The starting design is a nanobody (VHH) set against a phage protein from Gammaproteobacteria. Every structure and every effect on binding described here comes from computation, and none has been measured.

Target sequence: MNKNLQKTADQLQQWLTAKGYEVRTSQICHTPLLAVTGPLPSEMKARAVLSRECLAGVVREVALVRFGGCVLHWRQ

Starting nanobody: QVQLQESGGGLVQAGSSLRLACAATGSNFSSYDLGWYRQAPGKQRGMVAIIYSDGDTKYADSVKGRFTISRDNAKNTVYLQMNSLKPEDTATYYCHADKLTIVGDDVDIHSYWGQGTQVTVSS

Residues are numbered sequentially along each chain, not by an antibody scheme. The nanobody's CDR3 lies across the target's helical Leu12 and Trp15 and reaches Phe67 on a strand. CDR2 meets the target's Tyr21 and the stretch from Pro41 to Lys45. Between these patches, the target's Lys19 forms salt bridges with binder Asp33 and Asp98. Each candidate mutates the template, meaning the best design so far, and is compared with it.

## Candidate 1

What follows from D33L+Y52N+D54A? In CDR1, Asp33 pairs with target Lys19 but also lies near the like-charged Glu43. In CDR2, Tyr52 hydrogen-bonds to target Tyr21 and rests on Pro41, while Asp54 touches Ser42 and pairs with Lys45.

Prediction: The combination is computed to be unfavorable, with no reliable placement on the target. It removes two charge partners and an aromatic ring at once, so the blame cannot be assigned.

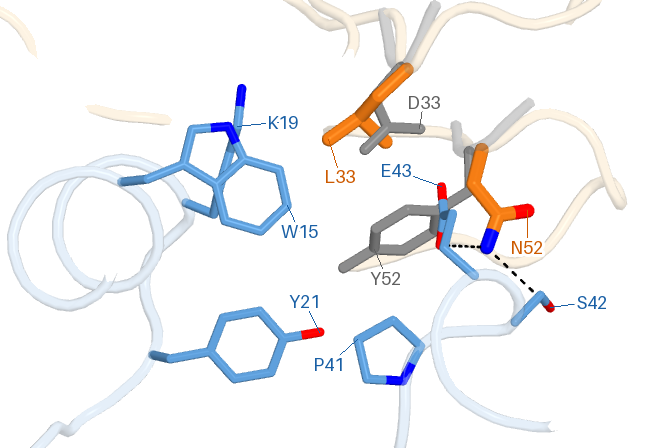
D33L and Y52N (old side chains gray, new ones orange) near target Lys19, Tyr21, Pro41 and Glu43 (blue). Each close-up shows one of several predicted models, with close polar atoms joined by dashes; the description keeps to bonds found in a majority of the models.

## Candidate 2

How does D33K fare? It reverses the charge of the binder residue that sits between the target's Lys19 and Glu43.

Prediction: The reversal is computed to be strongly unfavorable, and the binder finds no dependable pose. Lysine could in principle pair with Glu43, but trading a salt bridge to Lys19 for repulsion probably costs more.

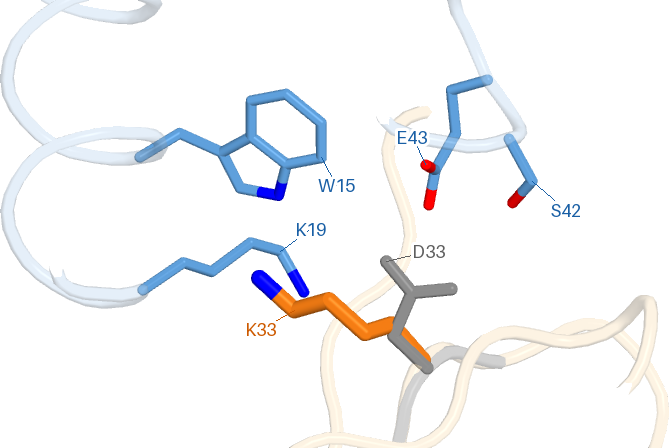
D33K, overlaid on the template's pose, with target Lys19, Ser42 and Glu43.

## Candidate 3

What does Y52T do? Threonine keeps a hydroxyl but lacks the ring with which Tyr52 lies on target Pro41 and reaches Tyr21.

Prediction: This mutation is computed to be highly unfavorable, leaving the docking uncertain. Threonine is probably too short to make either contact.

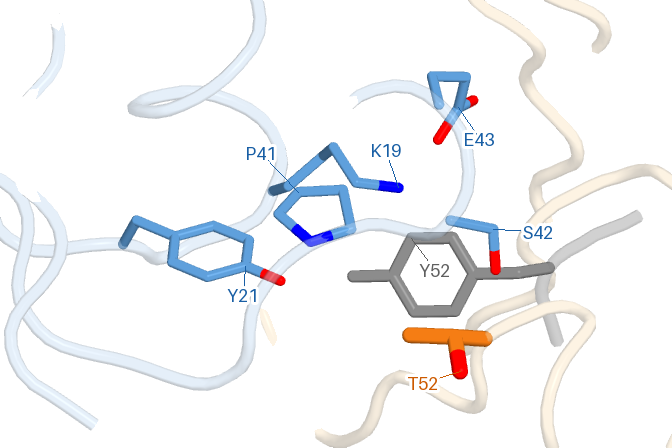
Y52T beside target Tyr21, Pro41 and Ser42.

## Candidate 4

What happens with D56W? This CDR2 aspartate, whose contact is a salt bridge to target Lys45, becomes a large aromatic residue.

Prediction: Tryptophan is computed to be unfavorable, and no trustworthy complex emerges. Either the lost charge pair or the added bulk could be responsible.

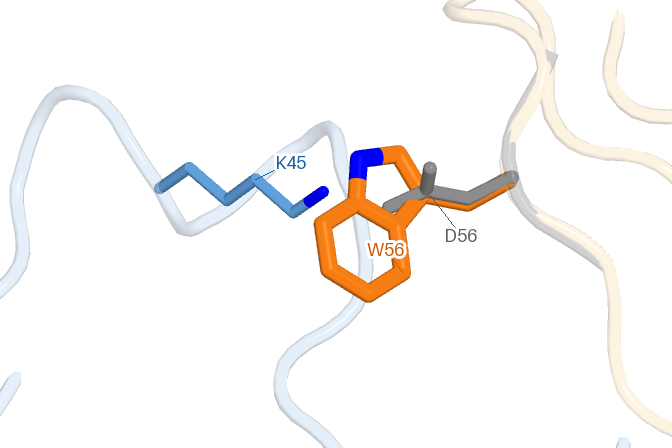
D56W, overlaid on the template's pose, with target Lys45.

## Candidate 5

How does D33L behave alone? Leucine is close in shape to Asp33 but carries no charge to attract target Lys19 or repel Glu43.

Prediction: The change is computed to be unfavorable, though less so than lysine, and its pose is unresolved. Relief from Glu43 apparently does not make up for losing a polar partner in this polar spot.

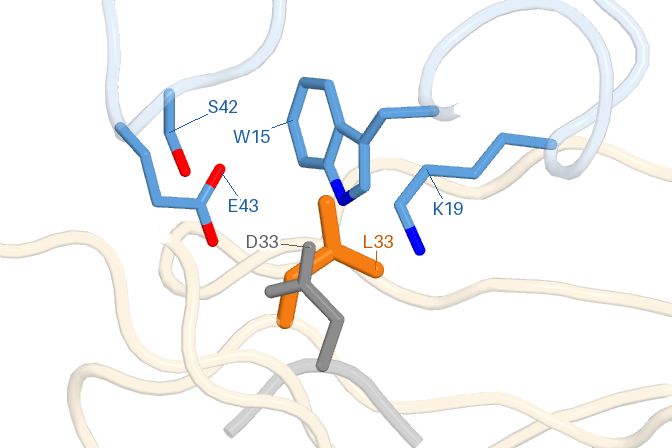
D33L among target Trp15, Lys19, Ser42 and Glu43.

## Candidate 6

What comes of D33K+I50V+I102L? Asp33 pairs with target Lys19, Ile50 in CDR2 leans on the same lysine, and Ile102 in CDR3 touches Arg47 and Phe67.

Prediction: Together these are computed to be unfavorable, without a credible binding mode. The setback is smaller than with D33K alone, but there are no reliable contacts to show why.

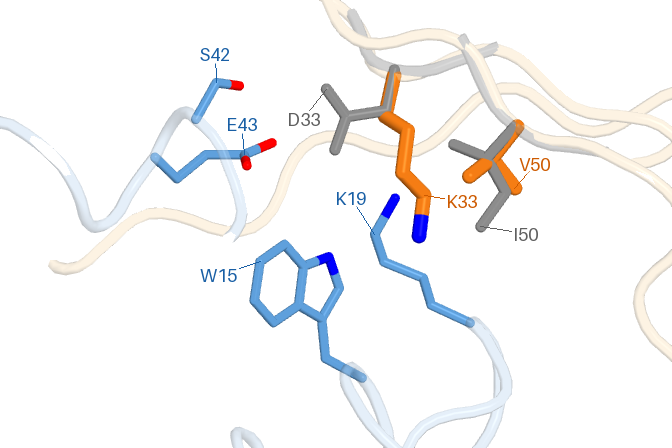
D33K and I50V, overlaid on the template's pose, with target Trp15, Lys19 and Glu43.

## Candidate 7

What is the effect of D54T+D106E+V107L? Asp54 contacts target Ser42 and Lys45. In CDR3, Asp106 has no lasting partner, and Val107 nestles against Leu12 and Phe67.

Prediction: The set is computed to be unfavorable, and its position on the target is uncertain. Threonine cannot form the Lys45 salt bridge and leucine may crowd the hydrophobic patch, but neither effect is isolated.

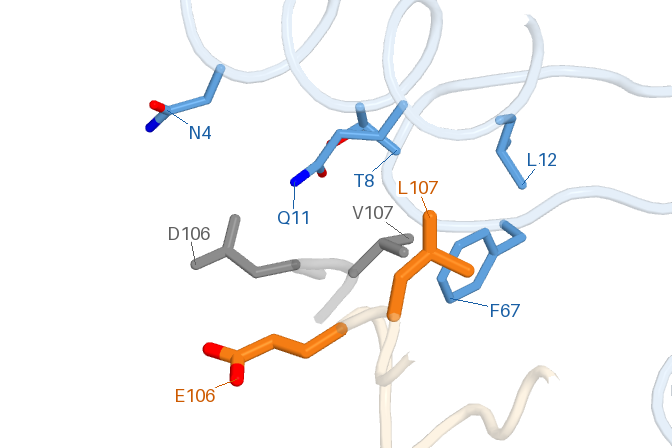
V107L and D106E near target Thr8, Gln11, Leu12 and Phe67.

## Candidate 8

Where does D105H lead? Asp105, in CDR3, touches the target only at the loop residue Gly68.

Prediction: Histidine is computed to be favorable, and this candidate becomes the template. His105 lies against Gly68 and Gly69 and makes a backbone hydrogen bond with target Thr8. The rest of CDR3 adjusts: Leu100 picks up Leu12, Val107 moves from Leu12 to Thr8, and Ile102 leaves Arg47. A flat ring may cover the exposed glycine backbone better than a carboxylate does.

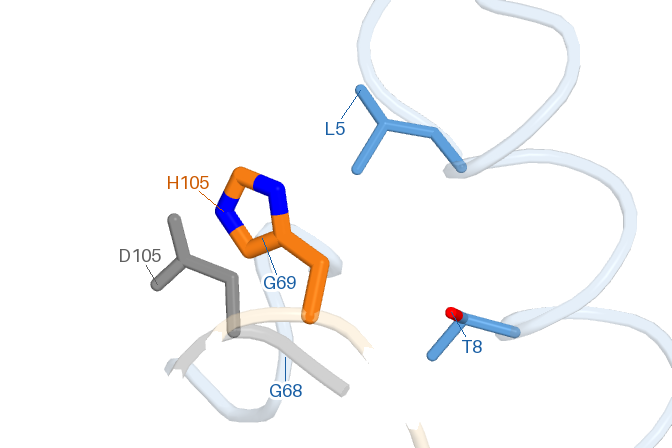
D105H with target Leu5, Thr8, Gly68 and Gly69.

## Candidate 9

How does the template respond to D33P+L100Y+I102V? Asp33 pairs with target Lys19. In CDR3, Leu100 touches Leu12, Trp15, Glu43 and Phe67, while Ile102 touches Phe67 and Gly68.

Prediction: The trio is computed to be unfavorable. Pro33 meets Glu43 but makes no salt bridge, Tyr100 keeps only Trp15 and Phe67, and Val102 keeps only Phe67. His105 also leaves Gly68. Binder residues 53 and 54 gain backbone hydrogen bonds to Ser42, but these apparently do not offset the lost charge pair and looser CDR3 fit.

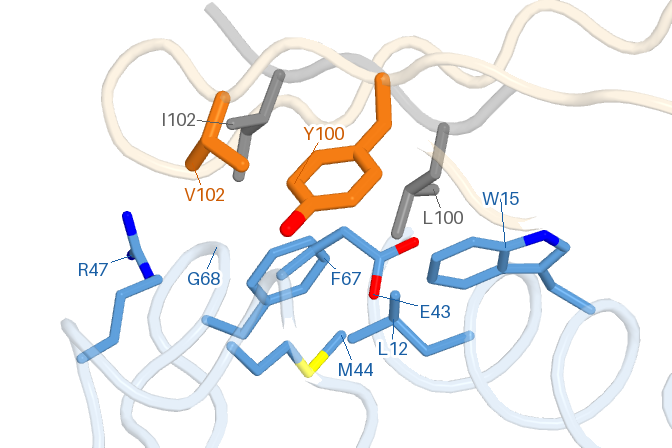
L100Y and I102V near target Leu12, Trp15, Glu43, Phe67 and Gly68.

## Candidate 10

What does K58L bring? Lys58, in CDR2, lies along the target's loop residues Gly20 and Tyr21.

Prediction: Leucine is computed to be severely unfavorable, and no convincing pose remains. Lys58 has no salt bridge to lose, so its value may lie in a long, flexible chain that follows the loop while its charged tip stays in water.

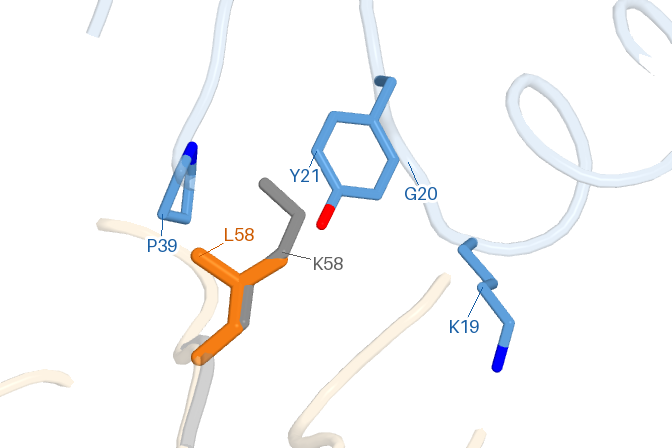
K58L, overlaid on the template's pose, with target Gly20, Tyr21 and Pro39.

## Candidate 11

How does D33Y+Y52H+G104D turn out? Asp33 pairs with target Lys19, Tyr52 engages Tyr21 and Pro41, and Gly104 in CDR3 just grazes Gly68.

Prediction: These mutations are computed to be strongly unfavorable, with no settled arrangement of the two proteins. That fits the earlier sensitivity of positions 33 and 52, although the share of G104D is unknown.

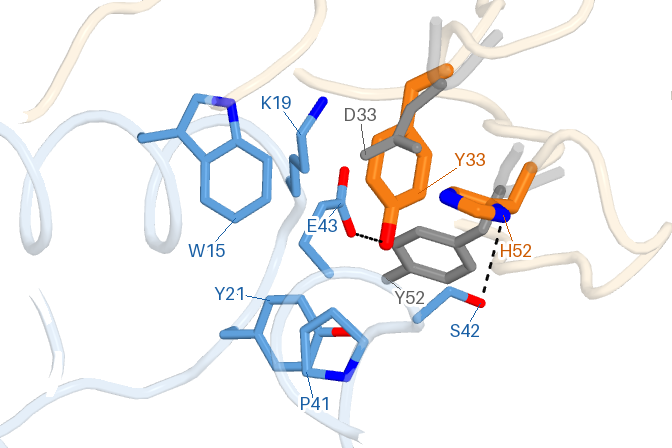
D33Y and Y52H near target Lys19, Tyr21, Pro41 and Glu43.

## Candidate 12

What results from D54Y? An aromatic ring replaces the aspartate that touches target Ser42 and forms a salt bridge with Lys45.

Prediction: Tyrosine is computed to be favorable and joins His105 in the template. Tyr54 hydrogen-bonds to the backbone of target Leu40 and lies against Leu40, Ser42 and Lys45. Binder Asp56 also loses its salt bridge to Lys45, while Asp33 leaves Lys19 and the vicinity of Glu43 to hydrogen-bond with the side chain and backbone of Ser42. A closer fit and new hydrogen bonds seem to outweigh the lost charge pairs, which are often worth little on an exposed surface.

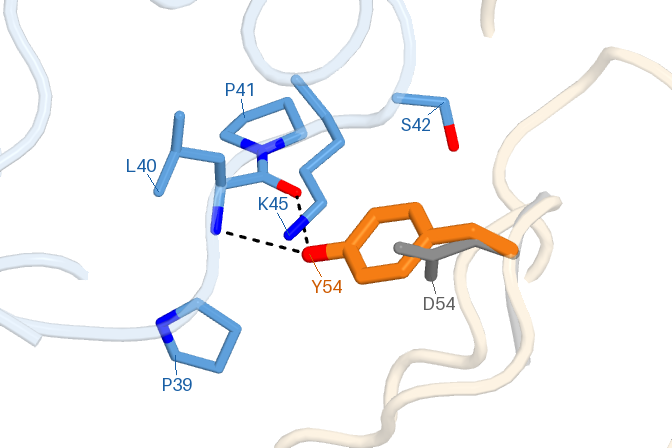
D54Y with target Leu40, Ser42 and Lys45, the earlier binder overlaid on the new pose.

## Candidate 13

What does Y52F change? It removes only the hydroxyl of Tyr52, which hydrogen-bonds to target Tyr21 while the ring covers Pro39, Leu40 and Pro41.

Prediction: The mutation is computed to be roughly neutral, so the template keeps tyrosine. Phe52 loses the hydrogen bond but holds the ring contacts. Elsewhere, binder Lys99 gains a salt bridge to Glu43, and Asp98 no longer presses against Trp15. In this template the ring appears to do most of the work.

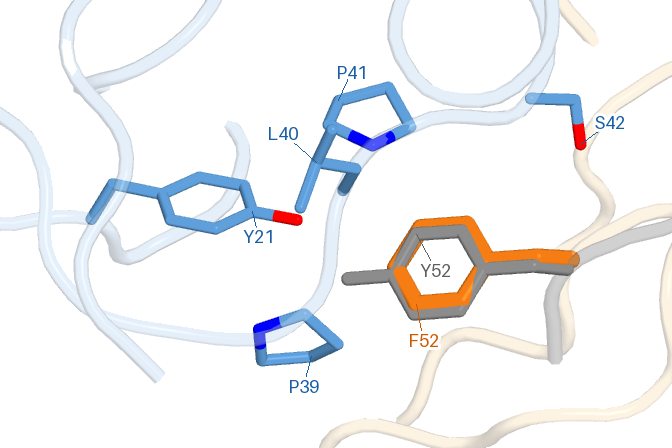
Y52F with target Tyr21, Pro39, Leu40 and Pro41.

## Candidate 14

How does Y54I compare? A branched aliphatic chain replaces the tyrosine that bonds to the target's Leu40 backbone and touches Ser42 and Lys45.

Prediction: Isoleucine is computed to be very unfavorable, and the docking becomes unreliable. Hydrophobicity alone seems insufficient here, since isoleucine offers neither tyrosine's reach and hydroxyl nor aspartate's charge.

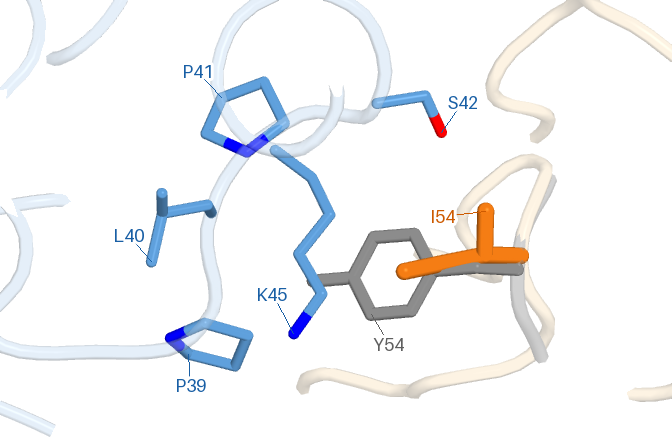
Y54I, overlaid on the template's pose, with target Leu40, Ser42 and Lys45.

## Candidate 15

What happens with L34M+S53T+L100A? Leu34 in CDR1 has no consistent target contact. Ser53 in CDR2 makes backbone and side-chain hydrogen bonds with target Ser42, and Leu100 touches Trp15, Glu43 and Phe67.

Prediction: The combination is computed to be favorable, and all three mutations enter the template. Thr53 keeps the hydrogen bonds and fits more snugly against Ser42. Ala100 retains Trp15 and Phe67 but lets go of Glu43, binder Asp98 settles against Lys19, and Met34 stays out of the interface. Threonine's extra methyl or reduced crowding at position 100 may help, but no single mutation can be credited.

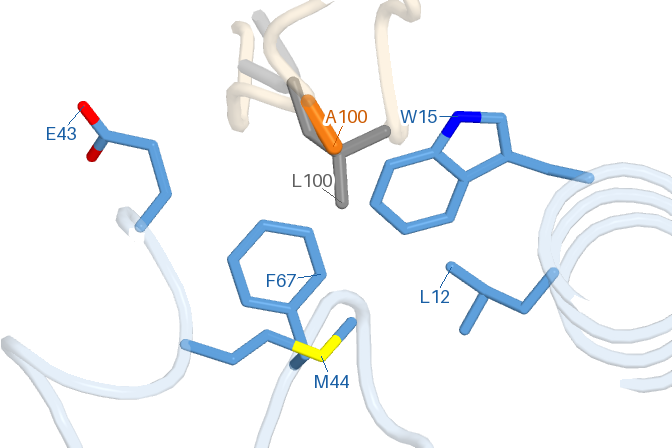
L100A with target Trp15, Glu43 and Phe67.

## Candidate 16

What follows from I50Y+K58A+I102L? Ile50 rests on target Lys19, Lys58 runs along Gly20, Tyr21 and Pro39, and Ile102 touches Arg47 and Phe67.

Prediction: This set is computed to be highly unfavorable. Tyr50 only brushes Lys19, Ala58 keeps just Pro39, and Leu102 keeps just Phe67. In the binder's framework, Tyr37 gains a hydrogen bond to the Lys19 backbone, but Met47 loses Lys19 and Gly20. Lys99 also parts from Glu43. Thinner coverage of the target's Lys19 to Tyr21 stretch is a plausible cause, consistent with K58L.

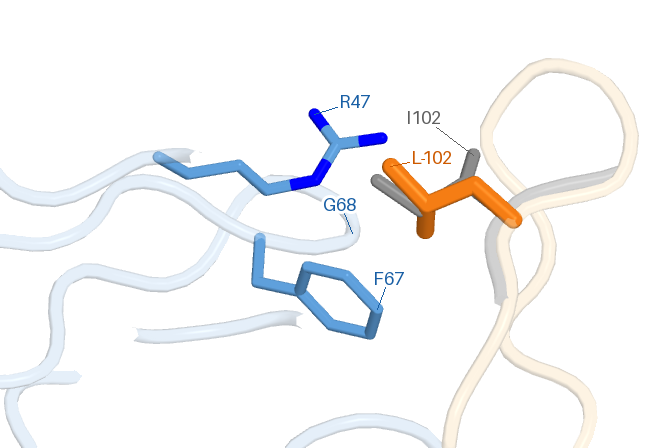
I102L with target Arg47, Phe67 and Gly68.

## Candidate 17

What does Y52F do now that the template carries L34M+S53T+L100A? Tyr52 still hydrogen-bonds to target Tyr21 and covers Pro39, Leu40 and Pro41.

Prediction: Here the mutation is computed to be strongly unfavorable. Phe52 keeps only Pro41. Binder Asp33 abandons Ser42 and returns to Lys19, while Thr53 and Tyr54 pick up Glu43. The hydroxyl may help hold CDR2 in register in this template, though the contacts do not show why it was dispensable before. A mutation tolerated in one background can be costly in another.

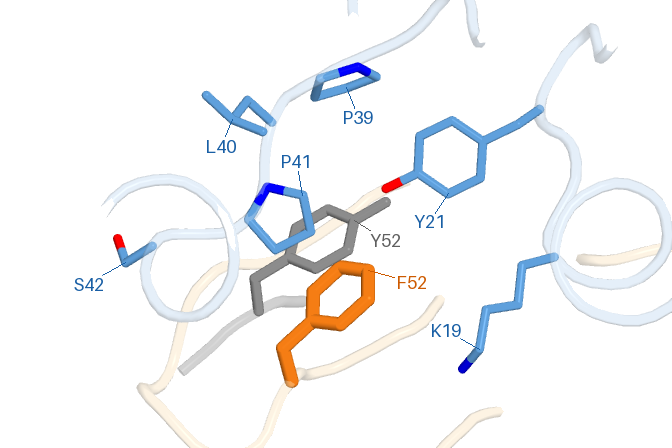
Y52F with target Lys19, Tyr21, Pro39, Pro41 and Ser42.

## What the target asks of a binder

The best design is candidate 15, which carries L34M+S53T+D54Y+L100A+D105H. It is computed to be far more favorable than the start, and its interface is predicted with confidence.

Final nanobody: QVQLQESGGGLVQAGSSLRLACAATGSNFSSYDMGWYRQAPGKQRGMVAIIYTYGDTKYADSVKGRFTISRDNAKNTVYLQMNSLKPEDTATYYCHADKATIVGHDVDIHSYWGQGTQVTVSS

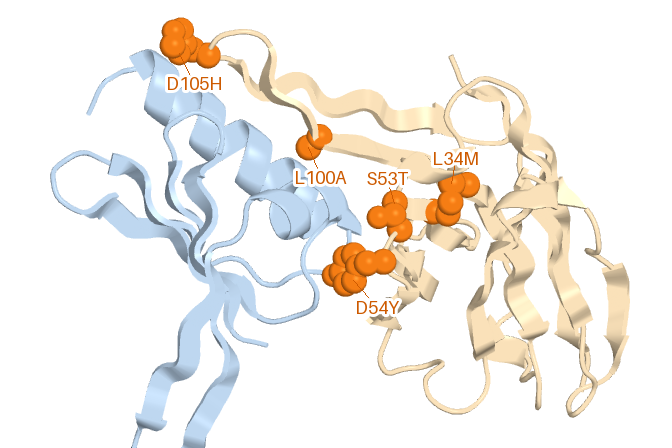
The final complex, with the target pale blue, the binder pale orange and the side chains that differ from the start as orange spheres.

Along the target's Pro39 to Lys45 stretch, the predictions favor aromatic rings that can also hydrogen-bond: binder Tyr52 reaching Tyr21, and Tyr54 reaching the Leu40 backbone. Target Ser42 suits small polar partners, here Asp33 and Thr53. Target Lys19 is held by a salt bridge from Asp98 and flanked by Met47 and Ile50, while the long Lys58 covers Gly20, Tyr21 and Pro39.

On the patch formed by target Leu12, Trp15 and Phe67, the favored design places small to medium aliphatic side chains: Ala100, Ile102, Val107 and Ile109. Histidine at 105 is computed to be favorable when introduced, although it is not among the final design's steady contacts.

The predictions argue against lysine or leucine at binder position 33, threonine at 52, isoleucine at 54, tryptophan at 56 and leucine at 58, and they make dropping the Tyr52 hydroxyl a risk. They do not favor keeping every salt bridge, since a tyrosine that fits the surface and bonds to its backbone is computed to be worth more than the charge pairs it displaces.